# Minibinder design against thiamine diphosphokinase

The target was thiamine diphosphokinase from Rhodobacterales.

Target sequence: MTNSSHFTVTQGVNLIGGGLVNEQDINDIRKSGKSLFCADSGLNYALKNNLLVSGLIGDLDSVDSQKDATYPVIFDQSQDTNDLEKSLDAINAKYIICYGFLGGRLDHSLASFNVISKTKQVVFLIGEEDVCVVCPKNLKLNLPIGTRFALFPMDKTFAKSKGLMWNLDGILMSPNGRISTSNESIEKHIEIWIDDGLALAIFPRNTLPTIINQWPF

Starting binder sequence: MSRYEEVVETIRTELKSQFGVNFSDEEFKELLDLASELGLSIVYEFDFDGKPYIRIDAQGADEEDVKKIKDYLKRFGLDIDEKYFEIYKN

The two are predicted to dock like this:
């Protein structure tokens, strides 16, 4: 672990950004009991909704506006990184659940997928309907039969699976070649193997607690 | 070393570095399990002046749960303050 003036947290945490955030997001954060970090203008959602804030990651403007804050503020003025990258550099946690980084402008969502593909951290990106996370090398889950699932390669990826309607059998996937969307479980127990490469796993949003409980941390 | 293992080892090292407390493997696991059961996080961070500290993040926890972790820490000569639940040595 690099020496850092950042946050190191033994549990999963929430991170809220400045993108699209709805009432369900706020309710999920409030009910979670997890530390809440804010990226830049994401703080506005927390203040408006009276959420307790464990920390703020922002640039010079954000730091100035929070001189009376009762929570730590991390100043990050990096020119080459977006708010999600800055936050992931500042926060070391078991996993990070991210709200306000998907939806709206398409290029911002693509940037978020790029960022989570490069980090060592376990990051769950929350959208309106889905949760997106980098698929571990071997993922074993018990899910209700008929659970929607997608595997989207971010690079050349060889994958195998069990328990899906359209099992993967080691064929080559790539962002501009074969992909695996609109798949679903047909058995309670599903398993995914990533032999080489990197792929995003995408699940219905409501499966997040089940997925986290079974995740191979 | 997994990210999770890195996080917990950092916390253990800082408790030793800042307070001189050497948790055994079993004692540290007990602390982590207790925090997890109670929905509490152990947080290593820096204040505005760059000074490191360790605290309990007790968002949503009731007084009874906070007391349980406080009582466990007292076994090692540690306590937590009332405002930020910062860990300090008695």

All structures and binding outcomes here are computed predictions, and none was measured experimentally.

Mutant 1. The substitution Tyr44Phe was made in the binder's first strand, where the tyrosine lay against target Thr8 and paired with it backbone to backbone. It was predicted to be harmless, with no gain, and the starting design remained the incumbent, the best design so far. Phenylalanine kept both interactions, which suggests that the hydroxyl contributed little.

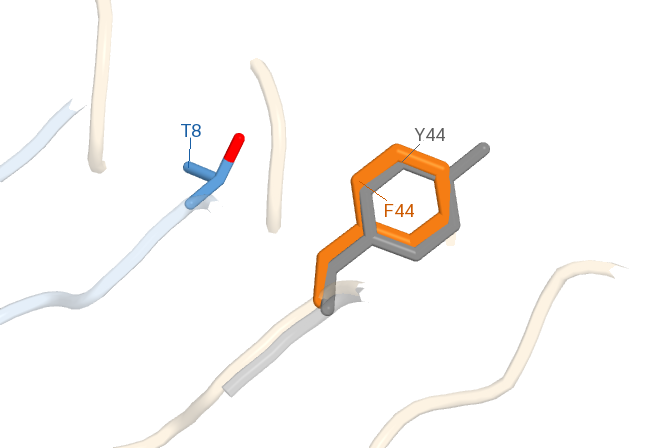
Tyr44Phe beside target Thr8, with the old side chain in gray, the new one in orange and target residues in blue. Only one of the repeated predictions is pictured each time, with dashes for its possible hydrogen bonds; some don't hold up in repeat predictions, and the text doesn't count them.

Mutant 2. Asp57Asn altered a residue in the binder's second strand that hydrogen-bonded to target Ser35 and Ser54 and rested against Ser35. This was predicted to destabilize the complex severely, and it was dropped. The mutant could not be placed reliably on the target. The two side chains are nearly the same size, so the likely requirement is the carboxylate, which accepts hydrogen bonds from hydroxyls more strongly than a neutral amide does.

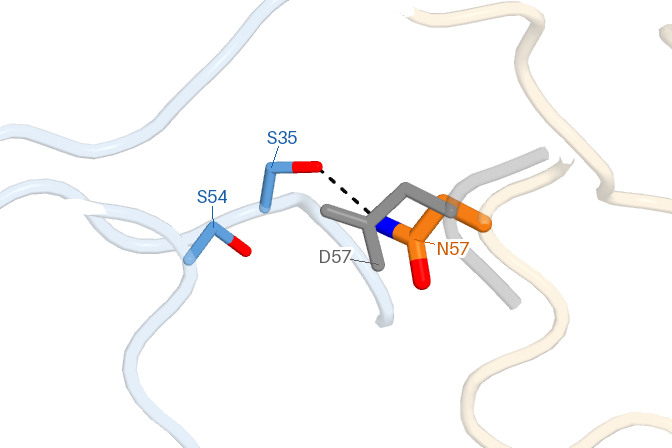
Asp57Asn with target Ser35 and Ser54.

Mutant 3. Phe46Tyr added a hydroxyl to a ring in the binder's first strand that touched target Ser4 and Ser5. The calculation disfavored it, and the incumbent stood. No dependable binding geometry emerged, so there were no new contacts from which to read a cause.

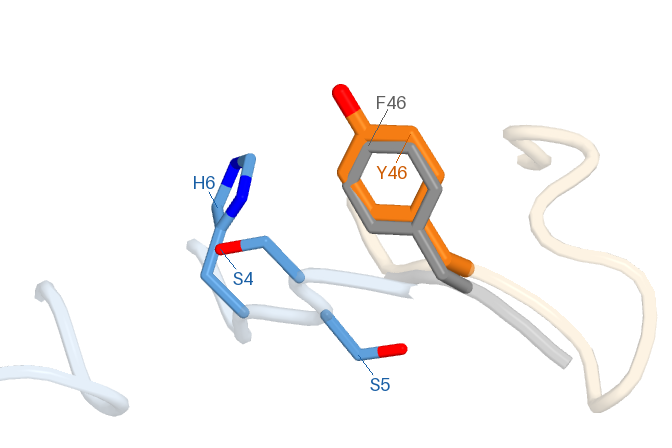
Phe46Tyr with target Ser4, Ser5 and His6.

Mutant 4. Gly39Asn put a side chain on a binder loop position that only grazed target Gly33. The mutant was predicted to bind more tightly and became the incumbent. Asn39 brushed target Ser32 as well as Gly33, while binder Phe46 lost its contact with target Ser5. These changes do not explain the gain, although asparagine can often adopt the backbone angles of a loop glycine while offering a polar group.

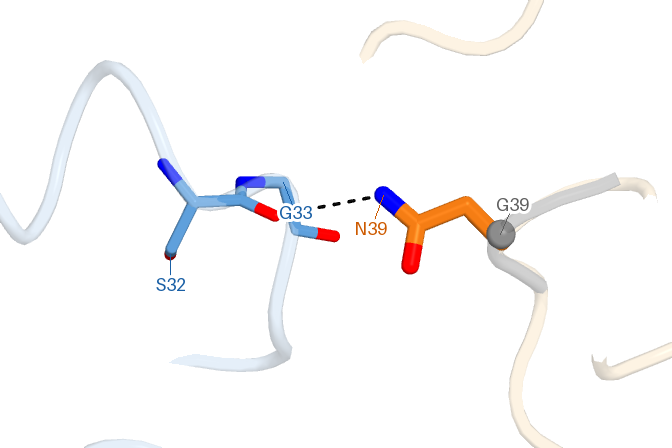
Gly39Asn with target Ser32 and Gly33.

Mutant 5. Tyr4Gln replaced a ring on the binder's first helix that leaned on target Lys94. The substitution was predicted to weaken binding and was not kept. Glutamine still reached Lys94. An aromatic face may cover the lysine's hydrocarbon stem better than a flexible amide does, an advantage that could depend on the rest of the interface.

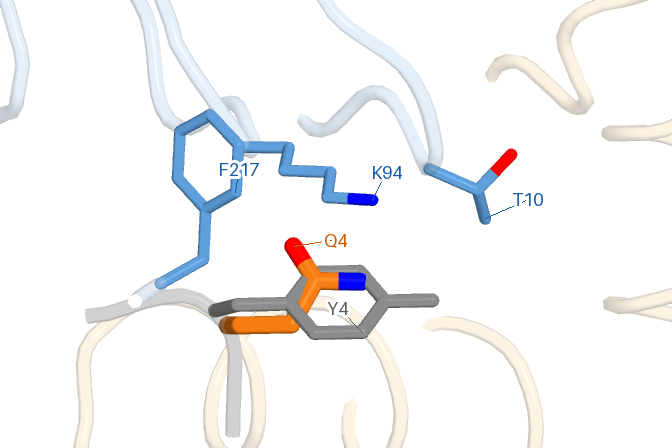
Tyr4Gln with target Thr10, Lys94 and Phe217.

Mutant 6. Tyr4Gln was combined with Asn39Tyr, Leu40Tyr and Tyr84Trp. In the incumbent, Tyr4 touched target Lys94, Asn39 skimmed target Ser32 and Gly33, Leu40 made a backbone hydrogen bond to target Gln11, and the loop residue Tyr84 had no lasting target contact. The set was predicted to be very harmful and was discarded. Its position on the target was uncertain. Adjacent tyrosines may have crowded the binder loop, but no substitution could be singled out, and Tyr4Gln had already been costly alone.

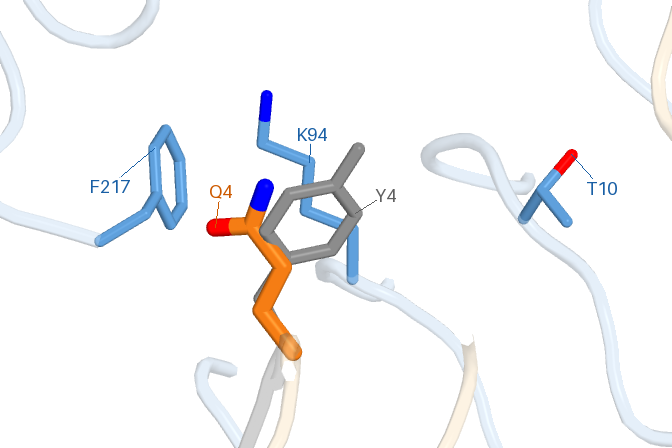
Tyr4Gln, one substitution of this set, with target Thr10, Lys94 and Phe217.

Mutant 7. Tyr4Glu, Val7Gln, Ile42Tyr and Asp47Ser were made together. On the binder's first helix, Tyr4 met target Lys94 and Val7 sat against target Thr8, Asn92 and Ala93. On its first strand, Ile42 touched target Thr10 and bonded to it through the backbone, while Asp47 had marginal contact with target Thr2. Much weaker binding was predicted, leaving the incumbent in place. The calculation settled on no clear arrangement. A polar group at position 7 or a bulky ring at 42 could have disrupted close packing, though their effects were not separated.

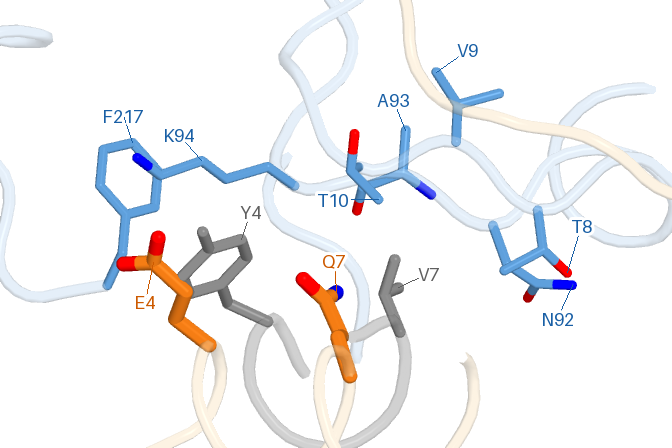
Val7Gln and Tyr4Glu laid onto the earlier design's pose, with target residues including Thr8, Asn92, Ala93 and Lys94.

Mutant 8. Arg3Lys changed a residue on the binder's first helix that hydrogen-bonded to target Asn92 and touched target Gln121. It was predicted to stabilize the complex and was carried forward. Lysine preserved both interactions and also lay against Asn92. Its slimmer end probably fitted closer to the asparagine while still providing a hydrogen-bond donor and a positive charge.

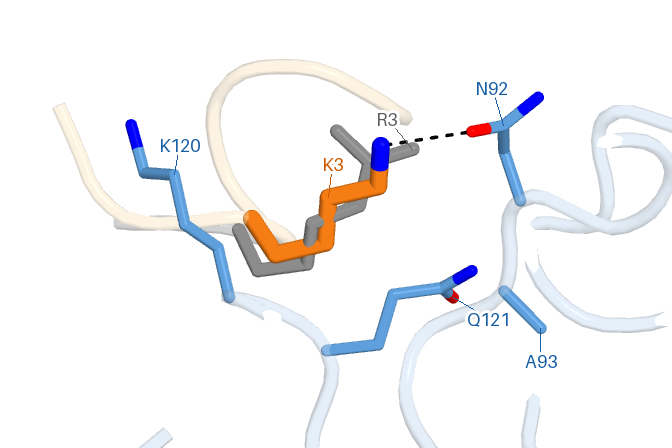
Arg3Lys with target Asn92, Ala93, Lys120 and Gln121.

Mutant 9. Phe46Tyr was tested on the new incumbent, in which the phenylalanine rested on target Ser5 and His6. The mutant was predicted to bind more weakly and was set aside. The tyrosine made only glancing contact with target Ser5 and Pro72. In this setting, accommodating the hydroxyl apparently drew the ring away from the target's N-terminal segment.

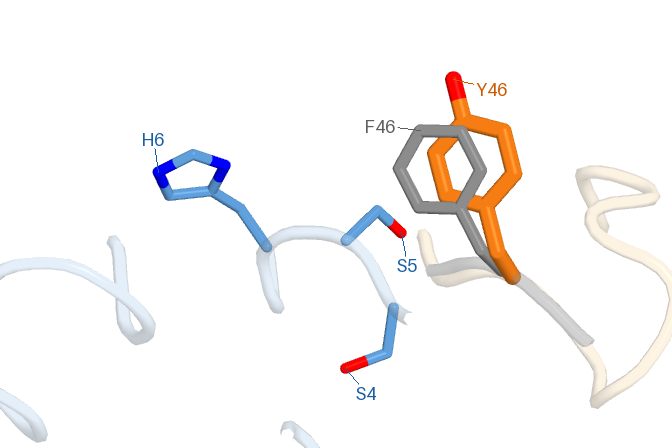
Phe46Tyr with target Ser4, Ser5 and His6.

Mutant 10. This mutant carried Met1Arg, Glu45Pro, Phe46Tyr and Gln59Met. Beforehand, binder Met1 had grazed target Lys120, Glu45 had lain on target Phe7, and Phe46 on target Ser5 and His6. Gln59, in a binder loop, had touched target Leu52 and hydrogen-bonded to target Ser54. The calculation strongly disfavored the combination, and none of it was retained. Arg1 found no stable partner, Pro45 met Phe7 and Pro72, Tyr46 merely brushed His6, and Met59 touched Lys34 and Leu52 of the target without the bond to Ser54. Proline lacks a backbone NH and may have distorted the strand, compounding the cost of Tyr46, but it was never tested alone.

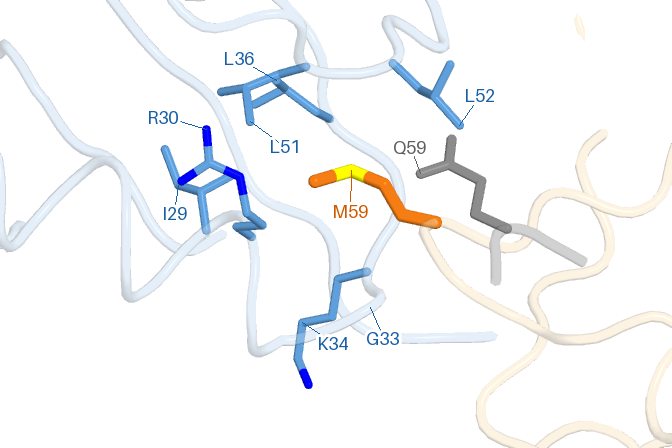
Gln59Met with nearby target residues including Gly33, Lys34 and Leu52.

Mutant 11. Thr10Ile, Leu40Ile, Glu45Tyr and Gln59Phe were introduced together. Binder Thr10, on the first helix, had touched target Thr8, and Leu40 had bonded through its backbone to target Gln11. Glu45 had contacted target Phe7, and Gln59 target Leu52 and Ser54. The set was predicted to strengthen binding greatly and became the incumbent. Ile10 reached target Asn3 as well as Thr8, Ile40 kept the backbone bond, and Tyr45 covered target Phe7 and Pro72. Phe59 gave up the bond to Ser54 but spread across target Gly33, Ser35, Leu52 and Val53. Hydrogen bonds also appeared from binder Asn39 to target Lys34, from binder Arg55 to the backbone of target Ser54, and between the backbones of binder Phe46 and target His6. Broader nonpolar packing and longer strand pairing probably both helped, but the credit belongs to the group.

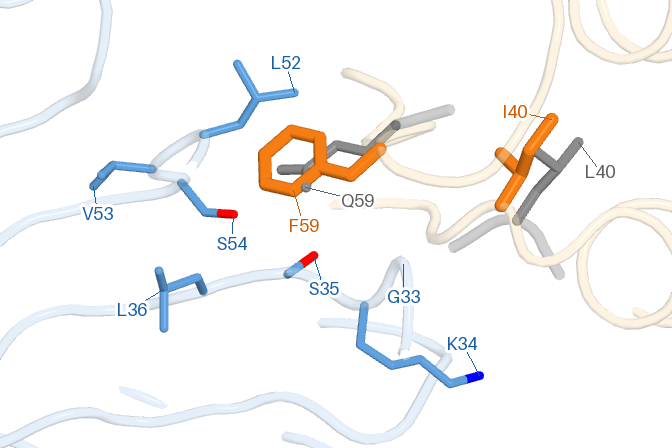
Gln59Phe and Leu40Ile with target residues including Gly33, Ser35, Leu52 and Val53.

Mutant 12. Arg55Trp replaced the residue in the binder's second strand that hydrogen-bonded to the backbone of target Ser54. It was predicted to leave binding about the same, so Arg55 stayed. Tryptophan lost that bond and settled against target Phe7 and Pro72, while binder Phe46 gained contact with target Asn3. The added packing may have roughly offset the lost polar interaction.

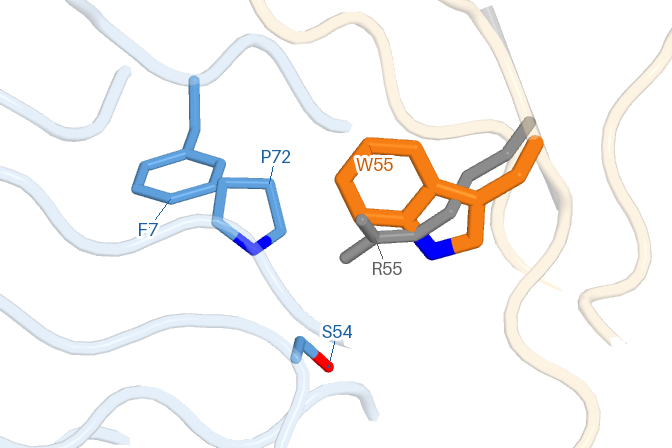
Arg55Trp with target Phe7, Ser54 and Pro72.

Mutant 13. Tyr4Gln was made in the current incumbent, where the ring still leaned on target Lys94. The calculation was indifferent to it, and Tyr4 was retained. Glutamine touched Lys94 and hydrogen-bonded to the backbone of target Thr10, while binder Lys3 lost contact with target Gln121 and binder Leu32 with Thr10. The new bond, or firmer support elsewhere, may explain why the penalty seen in mutant 5 disappeared.

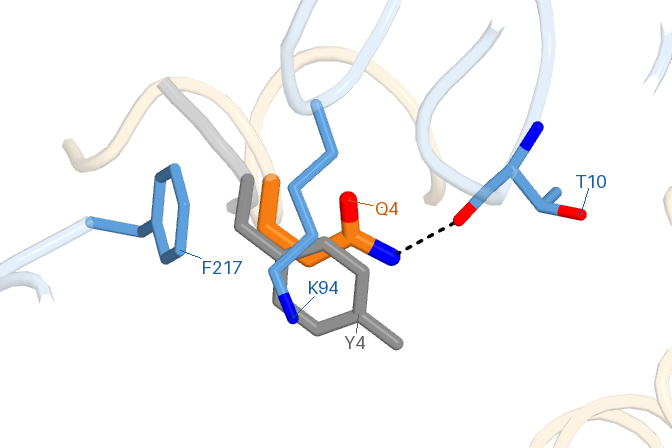
Tyr4Gln with target Thr10, Lys94 and Phe217.

Mutant 14. Ser36Asp lengthened a side chain on the binder's second helix that only just reached target Gln11. It was predicted to be neither helpful nor harmful and was not adopted. Aspartate formed a hydrogen bond to Gln11, but binder Lys3 no longer touched target Gln121. The new bond may have done little more than replace bonds to water.

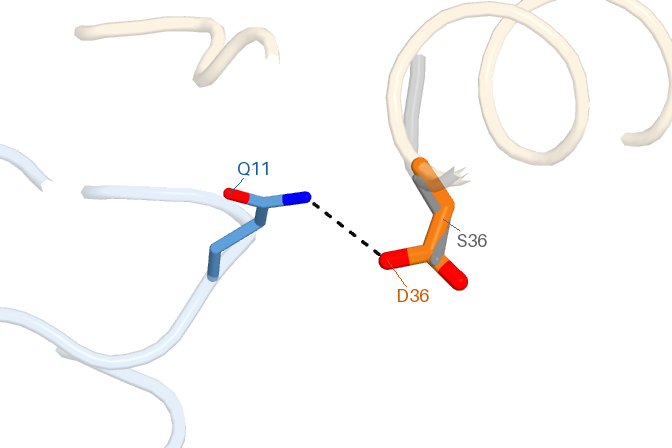
Ser36Asp with target Gln11.

Mutant 15. Phe46Tyr was made with the phenylalanine now lying on target Ser5 and His6 and paired with the His6 backbone. Predicted binding was essentially unchanged, and the incumbent kept Phe46. Tyrosine preserved those interactions and added a hydrogen bond to the backbone of target Ser4, while binder Tyr84 came against target Thr70. The backbone pairing, absent in mutant 9, may have held the residue where its hydroxyl could find a partner.

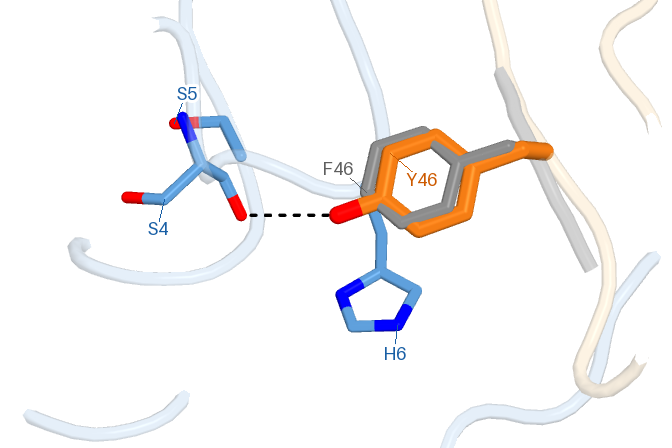
Phe46Tyr with target Ser4, Ser5 and His6.

Mutant 16. Tyr84Gln exchanged a binder loop residue that lightly brushed target Thr70. This was predicted to be harmless but offered no advantage, so it was left out. Glutamine made the same faint contact, suggesting that the position contributed little to the interface.

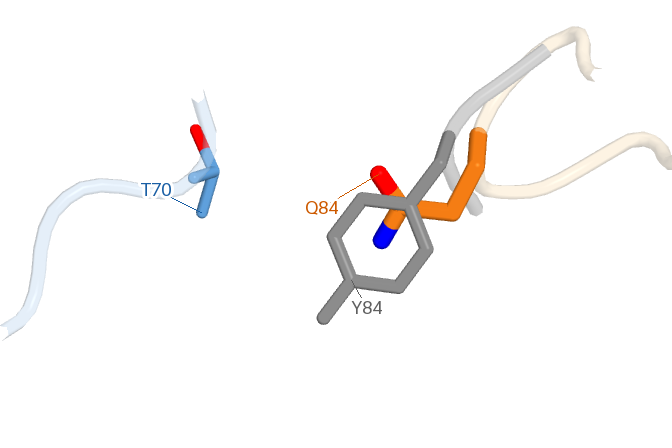
Tyr84Gln with target Thr70.

Mutant 17. Ile42Ser put a small polar side chain in the binder's first strand, where isoleucine lay against target Thr10 and hydrogen-bonded to it through the backbone. The substitution was predicted to destabilize the complex sharply and was rejected. No trustworthy placement on the target remained. Serine could in principle make the same backbone bonds, so isoleucine's shape, nonpolar packing and preference for strands probably held that backbone in position. The loss with Ile42Tyr in mutant 7 is consistent with this, though other substitutions accompanied it.

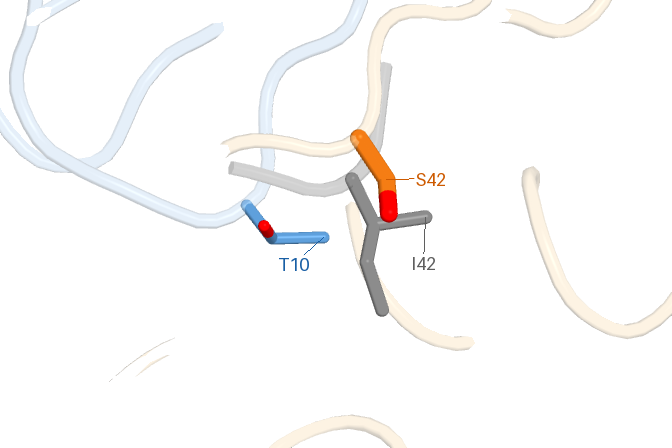
Ile42Ser with target Thr10.

The best design overall was mutant 11, which carried Arg3Lys, Thr10Ile, Gly39Asn, Leu40Ile, Glu45Tyr and Gln59Phe. It was predicted to bind much more tightly than the starting design, with a confidently modelled interface.

Final binder sequence: MSKYEEVVEIIRTELKSQFGVNFSDEEFKELLDLASELNISIVYYFDFDGKPYIRIDAFGADEEDVKKIKDYLKRFGLDIDEKYFEIYKN

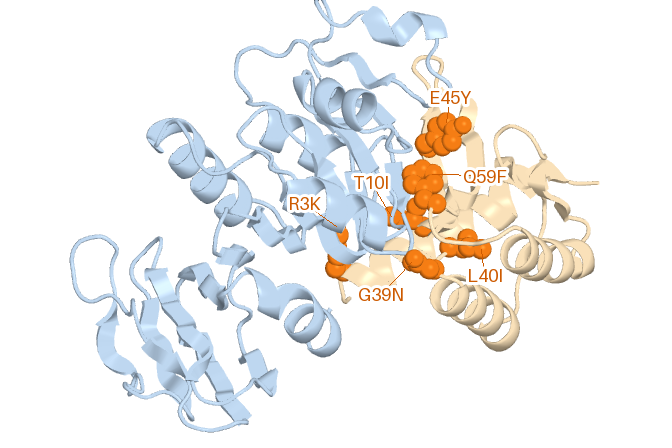
The final complex, with the target in pale blue, the binder in pale orange and side chains that differ from the start as orange spheres.

The predictions favored a binder that pairs a strand with the target's N-terminal segment, with binder positions 42, 44 and 46 bonded to the backbones of target Thr10, Thr8 and His6. Position 42 favored the branched, nonpolar isoleucine, and either aromatic ring tested served at 44. Phenylalanine was the safer choice at 46, where tyrosine was tolerated only once the pairing extended to His6. Beside the strand, the calculation strongly preferred the carboxylate of binder Asp57 facing target Ser35 and Ser54.

Around these anchors, the favored design had aromatic rings at binder position 45, over target Phe7 and Pro72, and at 59, by target Gly33, Ser35, Leu52 and Val53. These arrived together with isoleucines at 10 and 40, so their separate values are unknown. On the binder's first helix, Lys3 was favored over arginine against target Asn92, Val7 supplied compact nonpolar packing, and Tyr4 was the more dependable partner for target Lys94. Asparagine was preferred to glycine at loop position 39, whereas the substitutions tested alone at 36, 55 and 84 made little difference.

The predictions argued most clearly against replacing Asp57 with its amide or shrinking Ile42 to serine. Proline within the pairing strand, a polar residue at 7 and bulky rings at 39, 40 or 42 also warrant caution, although each appeared only in a disfavored combination.